The target is a YokE-like PH domain-containing protein from Loigolactobacillus bifermentans.

Target sequence: MLEPVSHGSIWDEVIEMNTYLEIIENQQAQFCYTNLYFTADSLQLTYTAGKQSTRRDTLDLTQIKQGIQDEFLGATRISFHYGDREYVFFSQGNGIIEYLTDHLGDQLVKIARTENAS

Starting minibinder sequence: NPLTAEQARDMAGFLQRQVDVLRREVRERGEDKSDEVARLARHVQSFRDLAADSPDAQDAINEMHKILRELAQ

Computed backbone of the complex, before any changes:
């Protein structure tokens, strides 16, 4: 017997997004183009690393740490740590920030740039 | 598979927009590094126009991004 109704709908609303990703590991940064989507308990990333074939990272959501949303040179940026890596995602203006915040939620600390009022 | 030329141009376009913001900020604050930022801007534009088909495109994008981060500090 297959699973109850709640399992029968698990694939109906998988949304994949693409954006720019920077991965920082061992004080080396790599700027990539990544496909991403969330499952119930993970973030799935597919990207090209250097001259190697496509890489796929599966990030357990419970192990994501130090999430920050801020701005860098006019682009909204979301970053977090996972193991020995820092993952940095940049806005393309395609809803990626909302997608990330919807799934990462209270794991992100938002740092707003303070504007001088005049 | 390596980065396609279209993907490389797209990433360089993103870098170009960030460099343009940095140029404006450096100019408005009168900082000494405006010449360095202007050189980076020209390099990013030239890469986007001419070099995106290069087998070394990913390495070039990574170097330009590294320079951008250093100048933005």
């Amino acid at each position: 017997m297959l699973e109850p109704v709640s399992h029968g709908s698990i694939w109906d609303e998988v949304i994949e997004m693409n954006t720019y990703l920077e991965i920082i590991e061992n004080q080396q940064a790599q700027f990539c183009y990544t496909n991403l989507y969330f499952t119930a308990d993970s973030l799935q990333l597919t990207y090209t690393a250097g001259k190697q074939s496509t890489r796929r990272d599966t990030l357990d959501l419970t192990q994501i740490k130090q999430g920050i949303q801020d701005e860098f040179l006019g682009a909204t940026r979301i970053s977090f740590h996972y193991g020995d890596r820092e993952y940095v995602f940049f806005s393309q203006g395609n809803g990626i920030i909302e997608y990330l915040t919807d799934h990462l939620g209270d794991q992100l600390v938002k740092i707003a740039r303070t504007e001088n009022a005049s | 598979n390596p980065l396609t030329a279209e993907q490389a141009r797209d990433m360089a376009g993103f870098l170009q927009r960030q460099v343009d913001v940095l140029r404006r900020e450096v100019r408005e604050r009168g900082e000494d590094k405006s010449d360095e930022v202007a050189r980076l801007a020209r390099h990013v534009q030239s890469f986007r126009d001419l070099a995106a088909d290069s087998p070394d495109a990913q390495d070039a994008i990574n170097e330009m991004h590294k320079i951008l981060r250093e100048l933005a500090q």

All structures and changes in binding described here are computed predictions, not laboratory measurements.

## Round 1: F14Y, R17A, L22A

With F14Y, R17A and L22A in the binder's first helix, computed binding goes down sharply. Binder F14 normally nestles among target Y20, F31, A75 and F90, while binder R17 grazes target Y20 and binder L22 leans on target L73. The variant cannot be placed reliably. A hydroxyl may suit that hydrophobic pocket poorly, and the alanines remove contact surface, but these effects cannot be separated.

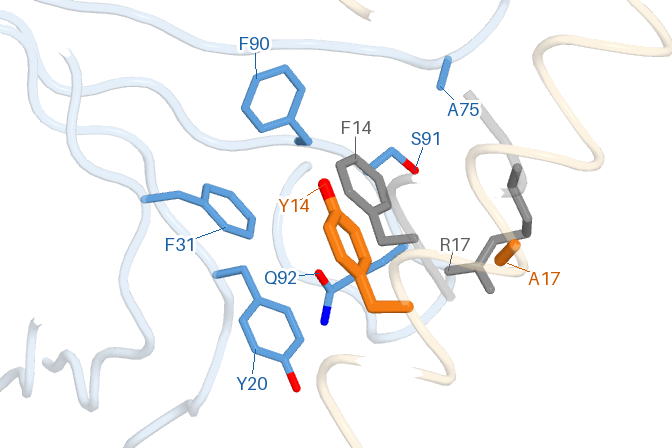
F14Y and R17A near target Y20, F31, A75 and F90, with old side chains gray, new ones orange and target residues blue. The close-ups each come from a single predicted structure, whose polar contacts are dashed; only those that persist from model to model count as bonds in the text.

## Round 2: E25I

E25I alone scores below the starting design, which remains the running best. In helix 1, the glutamate only brushes target L73, and the isoleucine finds no lasting partner. The binder shifts, with its F14 leaving target F31 and its N1 and D10 losing backbone hydrogen bonds to target T48 and Y20. So slight an original contact does not explain the movement.

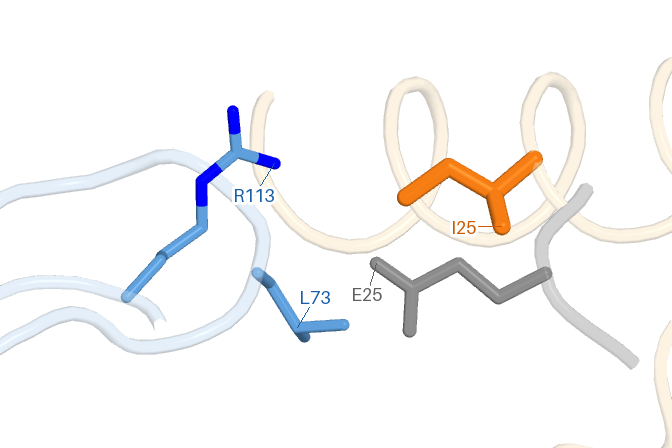
E25I with target L73 and R113.

## Round 3: Q18R, V21E, H65Y

The modelled interface improves with Q18R and V21E in helix 1 and H65Y in helix 3, and all three are carried forward. Binder Q18 lay against target F72 and L73 and hydrogen-bonded to the F72 backbone. Arginine bonds to the L73 backbone instead and also reaches target A75. Binder E21 touches target L73, as valine did. Binder Y65 keeps histidine's hydrogen bond to target E22 and its contact with target F31, and adds target F90.

The longer side chains at 18 and 65 plausibly cover more hydrophobic surface while keeping a polar partner, though neither is tested alone.

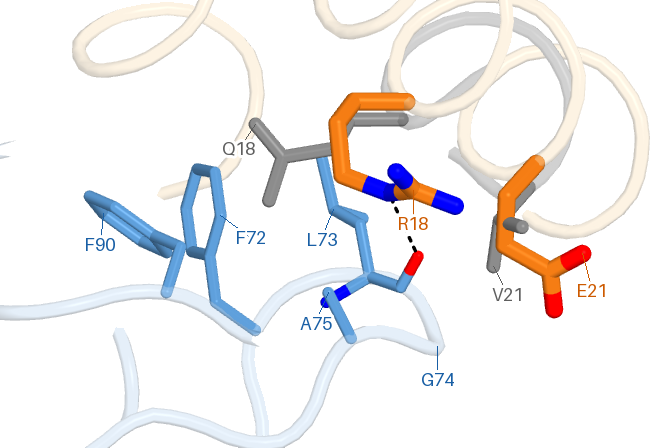
Q18R and V21E beside target F72, L73, G74, A75 and F90.

## Round 4: L15H, R18L, R69I

The combination of L15H, R18L and R69I is predicted to be severely damaging. In a shifted pose, binder residue 15 trades target F31 for Y20. Leucine at binder 18 still meets target F72 and L73, but loses A75 and has no side-chain hydrogen bond to offer. In helix 3, isoleucine at 69 gives up the salt bridge to target E22, which binder R39 takes over. The lost polar anchors may contribute, as may putting a polar histidine where leucine met an aromatic ring.

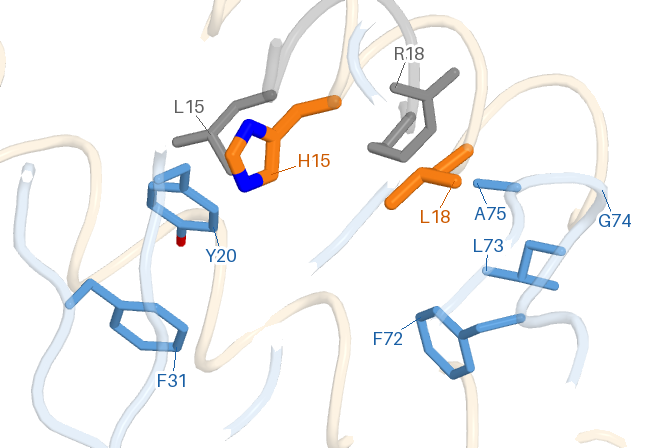
R18L and L15H with target Y20, F31, F72, L73 and A75.

## Round 5: D10N, M11F, Y65F

D10N, M11F and Y65F together score far below the running best. No dependable pose emerges. Binder D10 had hydrogen-bonded to target Y20 and Q92, and binder M11 fitted among target Y20, F31, C32 and Y33, where a rigid ring may fit less easily than flexible methionine. Phenylalanine at binder 65 also lacks the hydroxyl that bonds to target E22. Any of these could contribute.

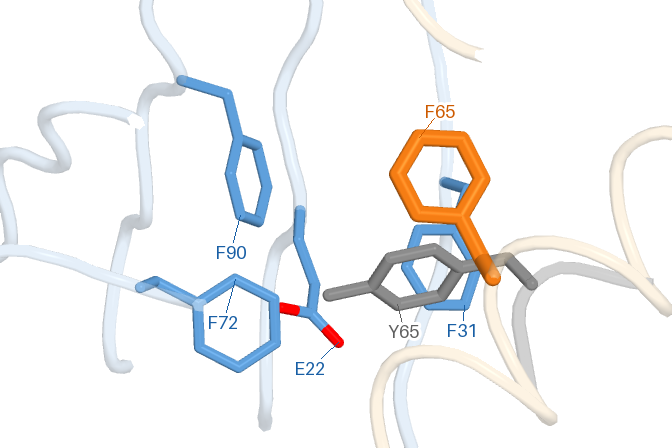
Y65F among target E22, F31, F72 and F90.

## Round 6: F14Y, R18E, Y65L

Under F14Y, R18E and Y65L, the modelled interface deteriorates badly. The binder's placement becomes uncertain, so only the former contacts offer clues. The pocket lined by target F31 and F90 is again offered a hydroxyl. Glutamate at binder 18 cannot donate arginine's hydrogen bond to the target L73 backbone, and leucine at binder 65 cannot bond to target E22.

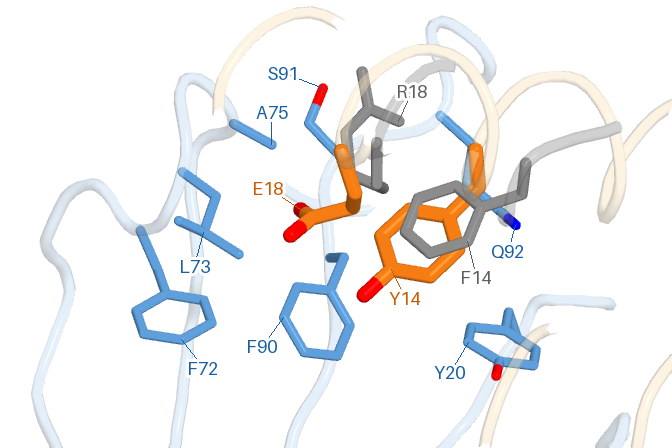
F14Y and R18E near target Y20, F72, L73, A75 and F90.

## Round 7: F14L, L68Y, Q73N

Computed binding drops steeply with F14L, L68Y and Q73N. The prediction settles on no clear arrangement. Leucine may underfill the pocket of binder F14, while tyrosine may crowd the spot where binder L68, in helix 3, meets target F72 and L73. The binder's terminal Q73 had no regular partner, making it a less likely cause.

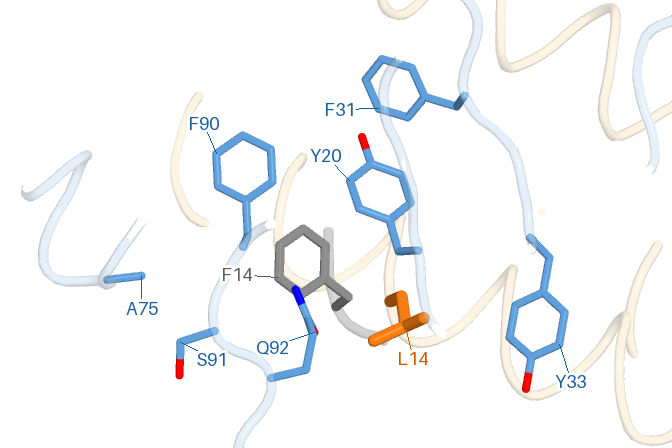
F14L amid target Y20, F31, A75 and F90.

## Round 8: E31L

The single replacement E31L is predicted to be highly damaging. Binder E31 sits in a loop with no persistent target contact, yet the variant has no trustworthy pose. The interface contacts do not explain this; an effect on the binder's own fold is one possibility.

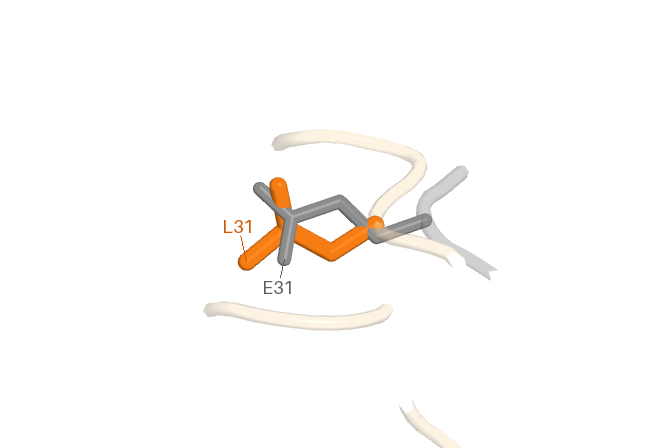
E31L laid onto the earlier design's pose, with no target residue close enough to draw.

## Round 9: R18V, E21W, Q73T

A variant carrying R18V, E21W and Q73T scores far below the running best. Its position on the target is unresolved. Valine at binder 18 is probably too short to span target F72, L73 and A75, and its side chain cannot hydrogen-bond. Tryptophan adds considerable bulk where binder E21 met target L73, while binder Q73 had no stable contact to lose.

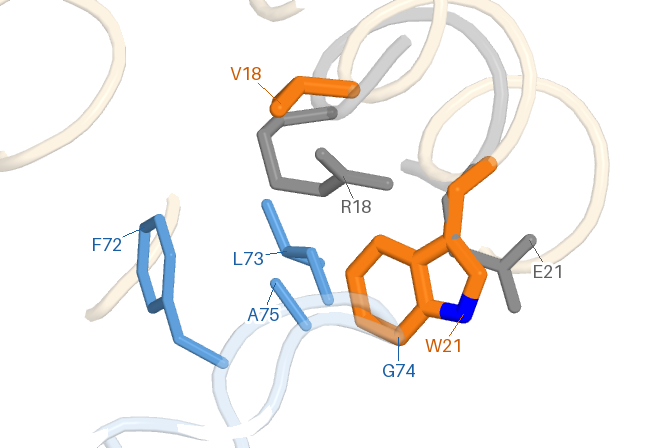
E21W and R18V laid onto the earlier design's pose, beside target F72, L73, G74 and A75.

## Round 10: M11R, L15V, Q73M

M11R, L15V and Q73M send computed binding down a long way. No reliable complex is predicted. Arginine brings a charge to binder 11, in the largely aromatic patch of target Y20, F31, C32 and Y33. Valine shortens the side chain with which binder 15 reached target F31. Both seem likelier causes than the replacement at the binder's free end.

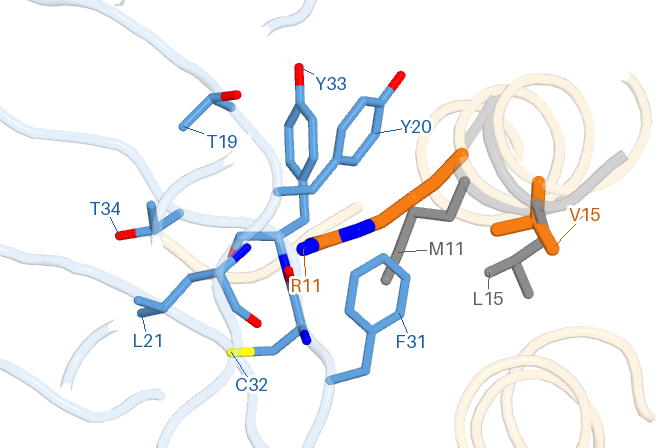
M11R and L15V laid onto the earlier design's pose, near target Y20, F31, C32 and Y33.

## Round 11: E25K, P55V, Y65I

E25K, P55V and Y65I are predicted to be tolerated, scoring about level with the running best, which stays unchanged. Binder K25 comes near the like charge of target R113, and binder loop position 55 remains out of contact. Isoleucine at binder 65 keeps target F31 but loses E22 and F90.

Elsewhere, binder M11 and F14 shed some contacts, while binder Q7, N62 and R69 gain new ones with target Y20, the A29 backbone and F72, respectively. These may compensate. The hydrogen bond from binder 65 appears dispensable in this setting, so its loss need not explain rounds 5 and 6.

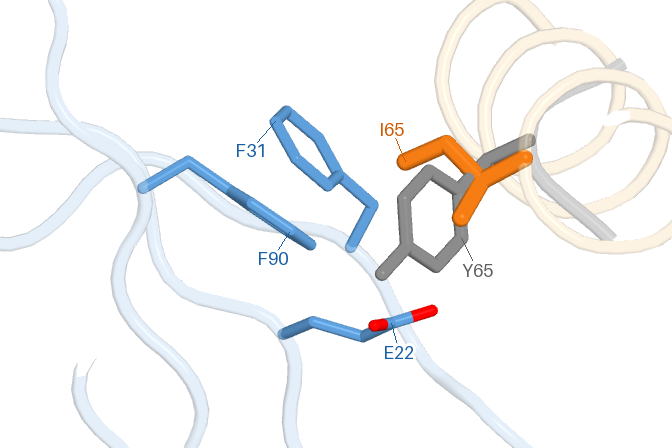
Y65I with target E22, F31 and F90, the old binder laid onto the new pose.

## Round 12: E6Q, E25I, K66L

Computed binding goes up with E6Q, E25I and K66L, and this variant becomes the running best. Binder position 6, in helix 1, has no consistent partner before or after, and binder I25 skims target L73 much as glutamate did. In helix 3, leucine at 66 rests against target A29, which lysine only grazed. Binder D10 also returns to a backbone hydrogen bond with target Y20.

The hydrophobic contact with target A29 is the most visible explanation, though it is not isolated. E25I alone scored lower in round 2, so its effect may depend on the surrounding sequence.

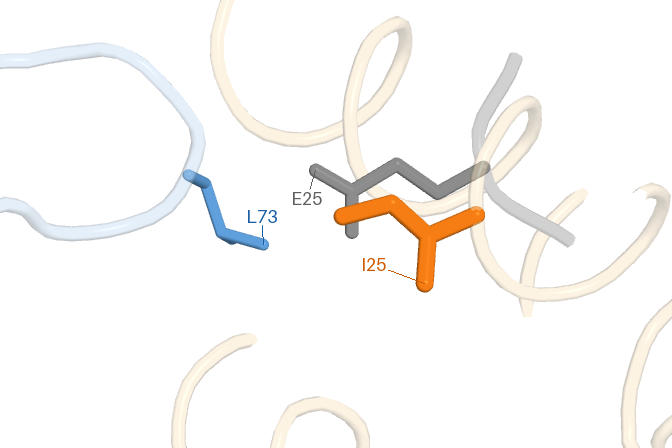
E25I beside target L73.

## Round 13: F14Y, I61T, L66Y

With F14Y, I61T and L66Y, the modelled interface deteriorates severely. The binder has no well-defined placement. Threonine makes binder 61, a helix 3 contact with target F31, smaller and more polar, and tyrosine may be too bulky where binder L66 met target A29. F14Y has now accompanied large predicted losses with three different sets of companions, which casts suspicion on it without isolating it.

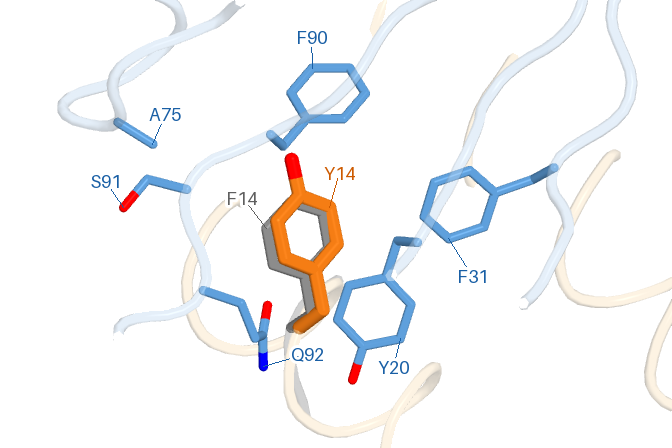
F14Y surrounded by target Y20, F31, A75 and F90.

## Round 14: N1Y, F14L, E21I

The replacements N1Y, F14L and E21I score far below the running best. Binder N1 had formed backbone hydrogen bonds with target T48, Q52 and T54, whereas tyrosine merely lies against T48. Binder I21 retains target L73. Leucine at binder 14 leaves the pocket and only brushes target S91 and Q92, and in the shifted pose binder L15 loses target F31. This suggests that phenylalanine helps seat helix 1, although the lost terminal bonds may also matter.

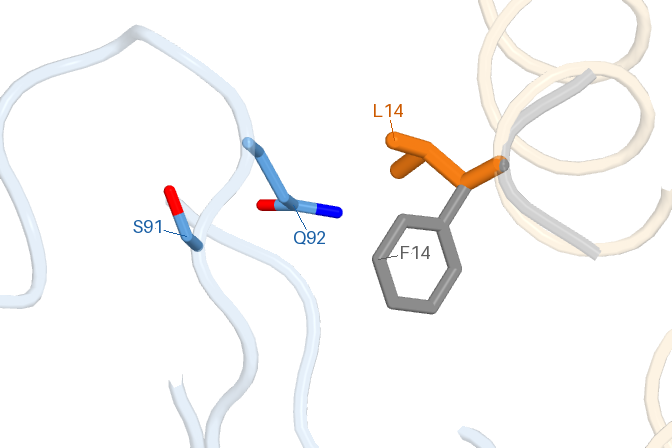
F14L near target S91 and Q92, the old binder laid onto the new pose.

## Round 15: L3A, R18Q, L66F

Combining L3A, R18Q and L66F is predicted to be very damaging. The resulting pose is too uncertain to interpret. Binder L3, in the opening loop, had only glanced off target Y33. Glutamine gives up arginine's reach at binder 18, but it supported the starting interface and is unlikely to explain everything. As in round 13, an aromatic ring at binder 66 may fit poorly against target A29.

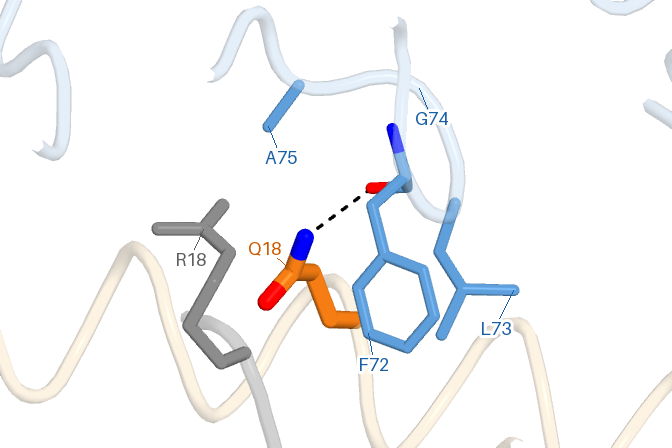
R18Q next to target F72, L73, G74 and A75.

## Round 16: D10G

On its own, D10G is predicted to be advantageous, and it joins the running best. Binder position 10, in helix 1, makes a backbone hydrogen bond to target Y20 both before and after, so the contacts do not explain the gain. Removing the side chain may relieve crowding or the cost of partly burying a charge, enough to offset glycine's usual helix penalty.

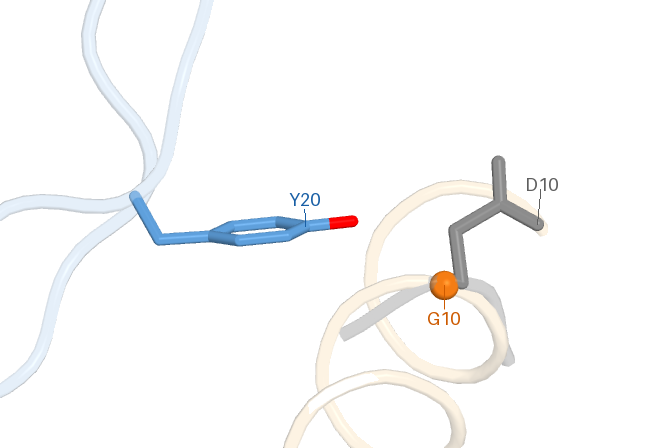
D10G beside target Y20.

## Round 17: Q7Y, L22Q, D56E

Computed binding goes down heavily with Q7Y, L22Q and D56E. No convincing pose is found. Tyrosine adds bulk where binder Q7, in helix 1, touched target Y33, and glutamine puts a polar group where binder L22 met target L73. Binder D56, in a loop, had no durable contact in the running best. As in round 1, losing leucine at binder 22 is a plausible but unproven contributor.

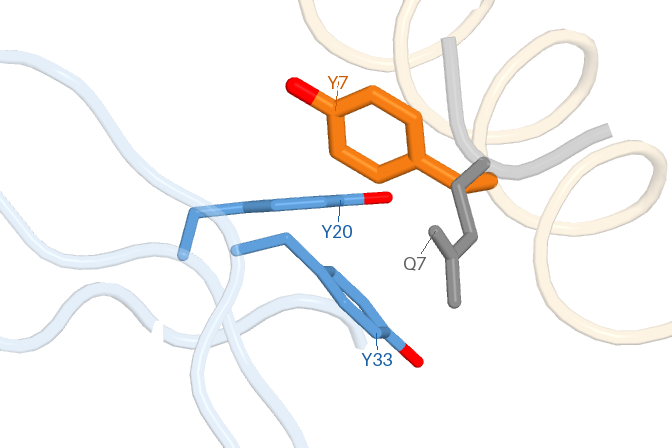
Q7Y laid onto the earlier design's pose, near target Y20 and Y33.

## The resulting design

The best design overall comes from round 16 and carries E6Q, D10G, Q18R, V21E, E25I, H65Y and K66L. It scores far above the start, and its interface is predicted with confidence.

Final sequence: NPLTAQQARGMAGFLQRRVDELRRIVRERGEDKSDEVARLARHVQSFRDLAADSPDAQDAINEMYLILRELAQ

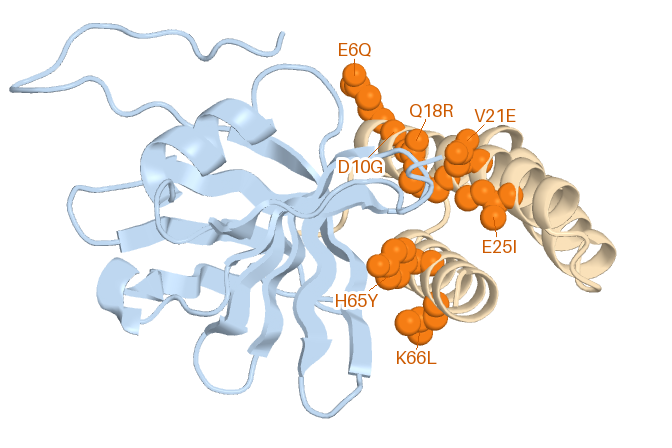
The whole final complex, with the target pale blue, the binder pale orange and side chains that differ from the start as orange spheres.

## What this target wants

The predictions favor hydrophobic coverage of the target's strand surface around Y20, F31 and F90 by binder helices 1 and 3. That means flexible methionine at binder 11, phenylalanine at 14, leucine at 15 and isoleucine at 61. Binder L22, L68 and A72 extend this coverage to the target's F72 and L73 edge, and leucine at binder 66 suits target A29.

They also favor polar anchors around that core: binder R18 reaching the target L73 backbone, binder Q58 and N62 bonding to the target F31 backbone, binder N1 meeting target T48, and binder R69 pairing with target E22. Tyrosine at binder 65 serves both purposes, although isoleucine is tolerated in one combination. Glycine at binder 10, beside target Y20, is the only replacement with an isolated predicted gain.

The predictions argue against tyrosine or leucine at binder 14, shorter or acidic side chains at 18, aromatics at 66, and charge or extra bulk at 11. Smaller or polar residues at 15 and 22 also fare poorly. All of these warnings rest on combined replacements. Leucine at binder 31 is disfavored on its own, so even positions away from the target call for care.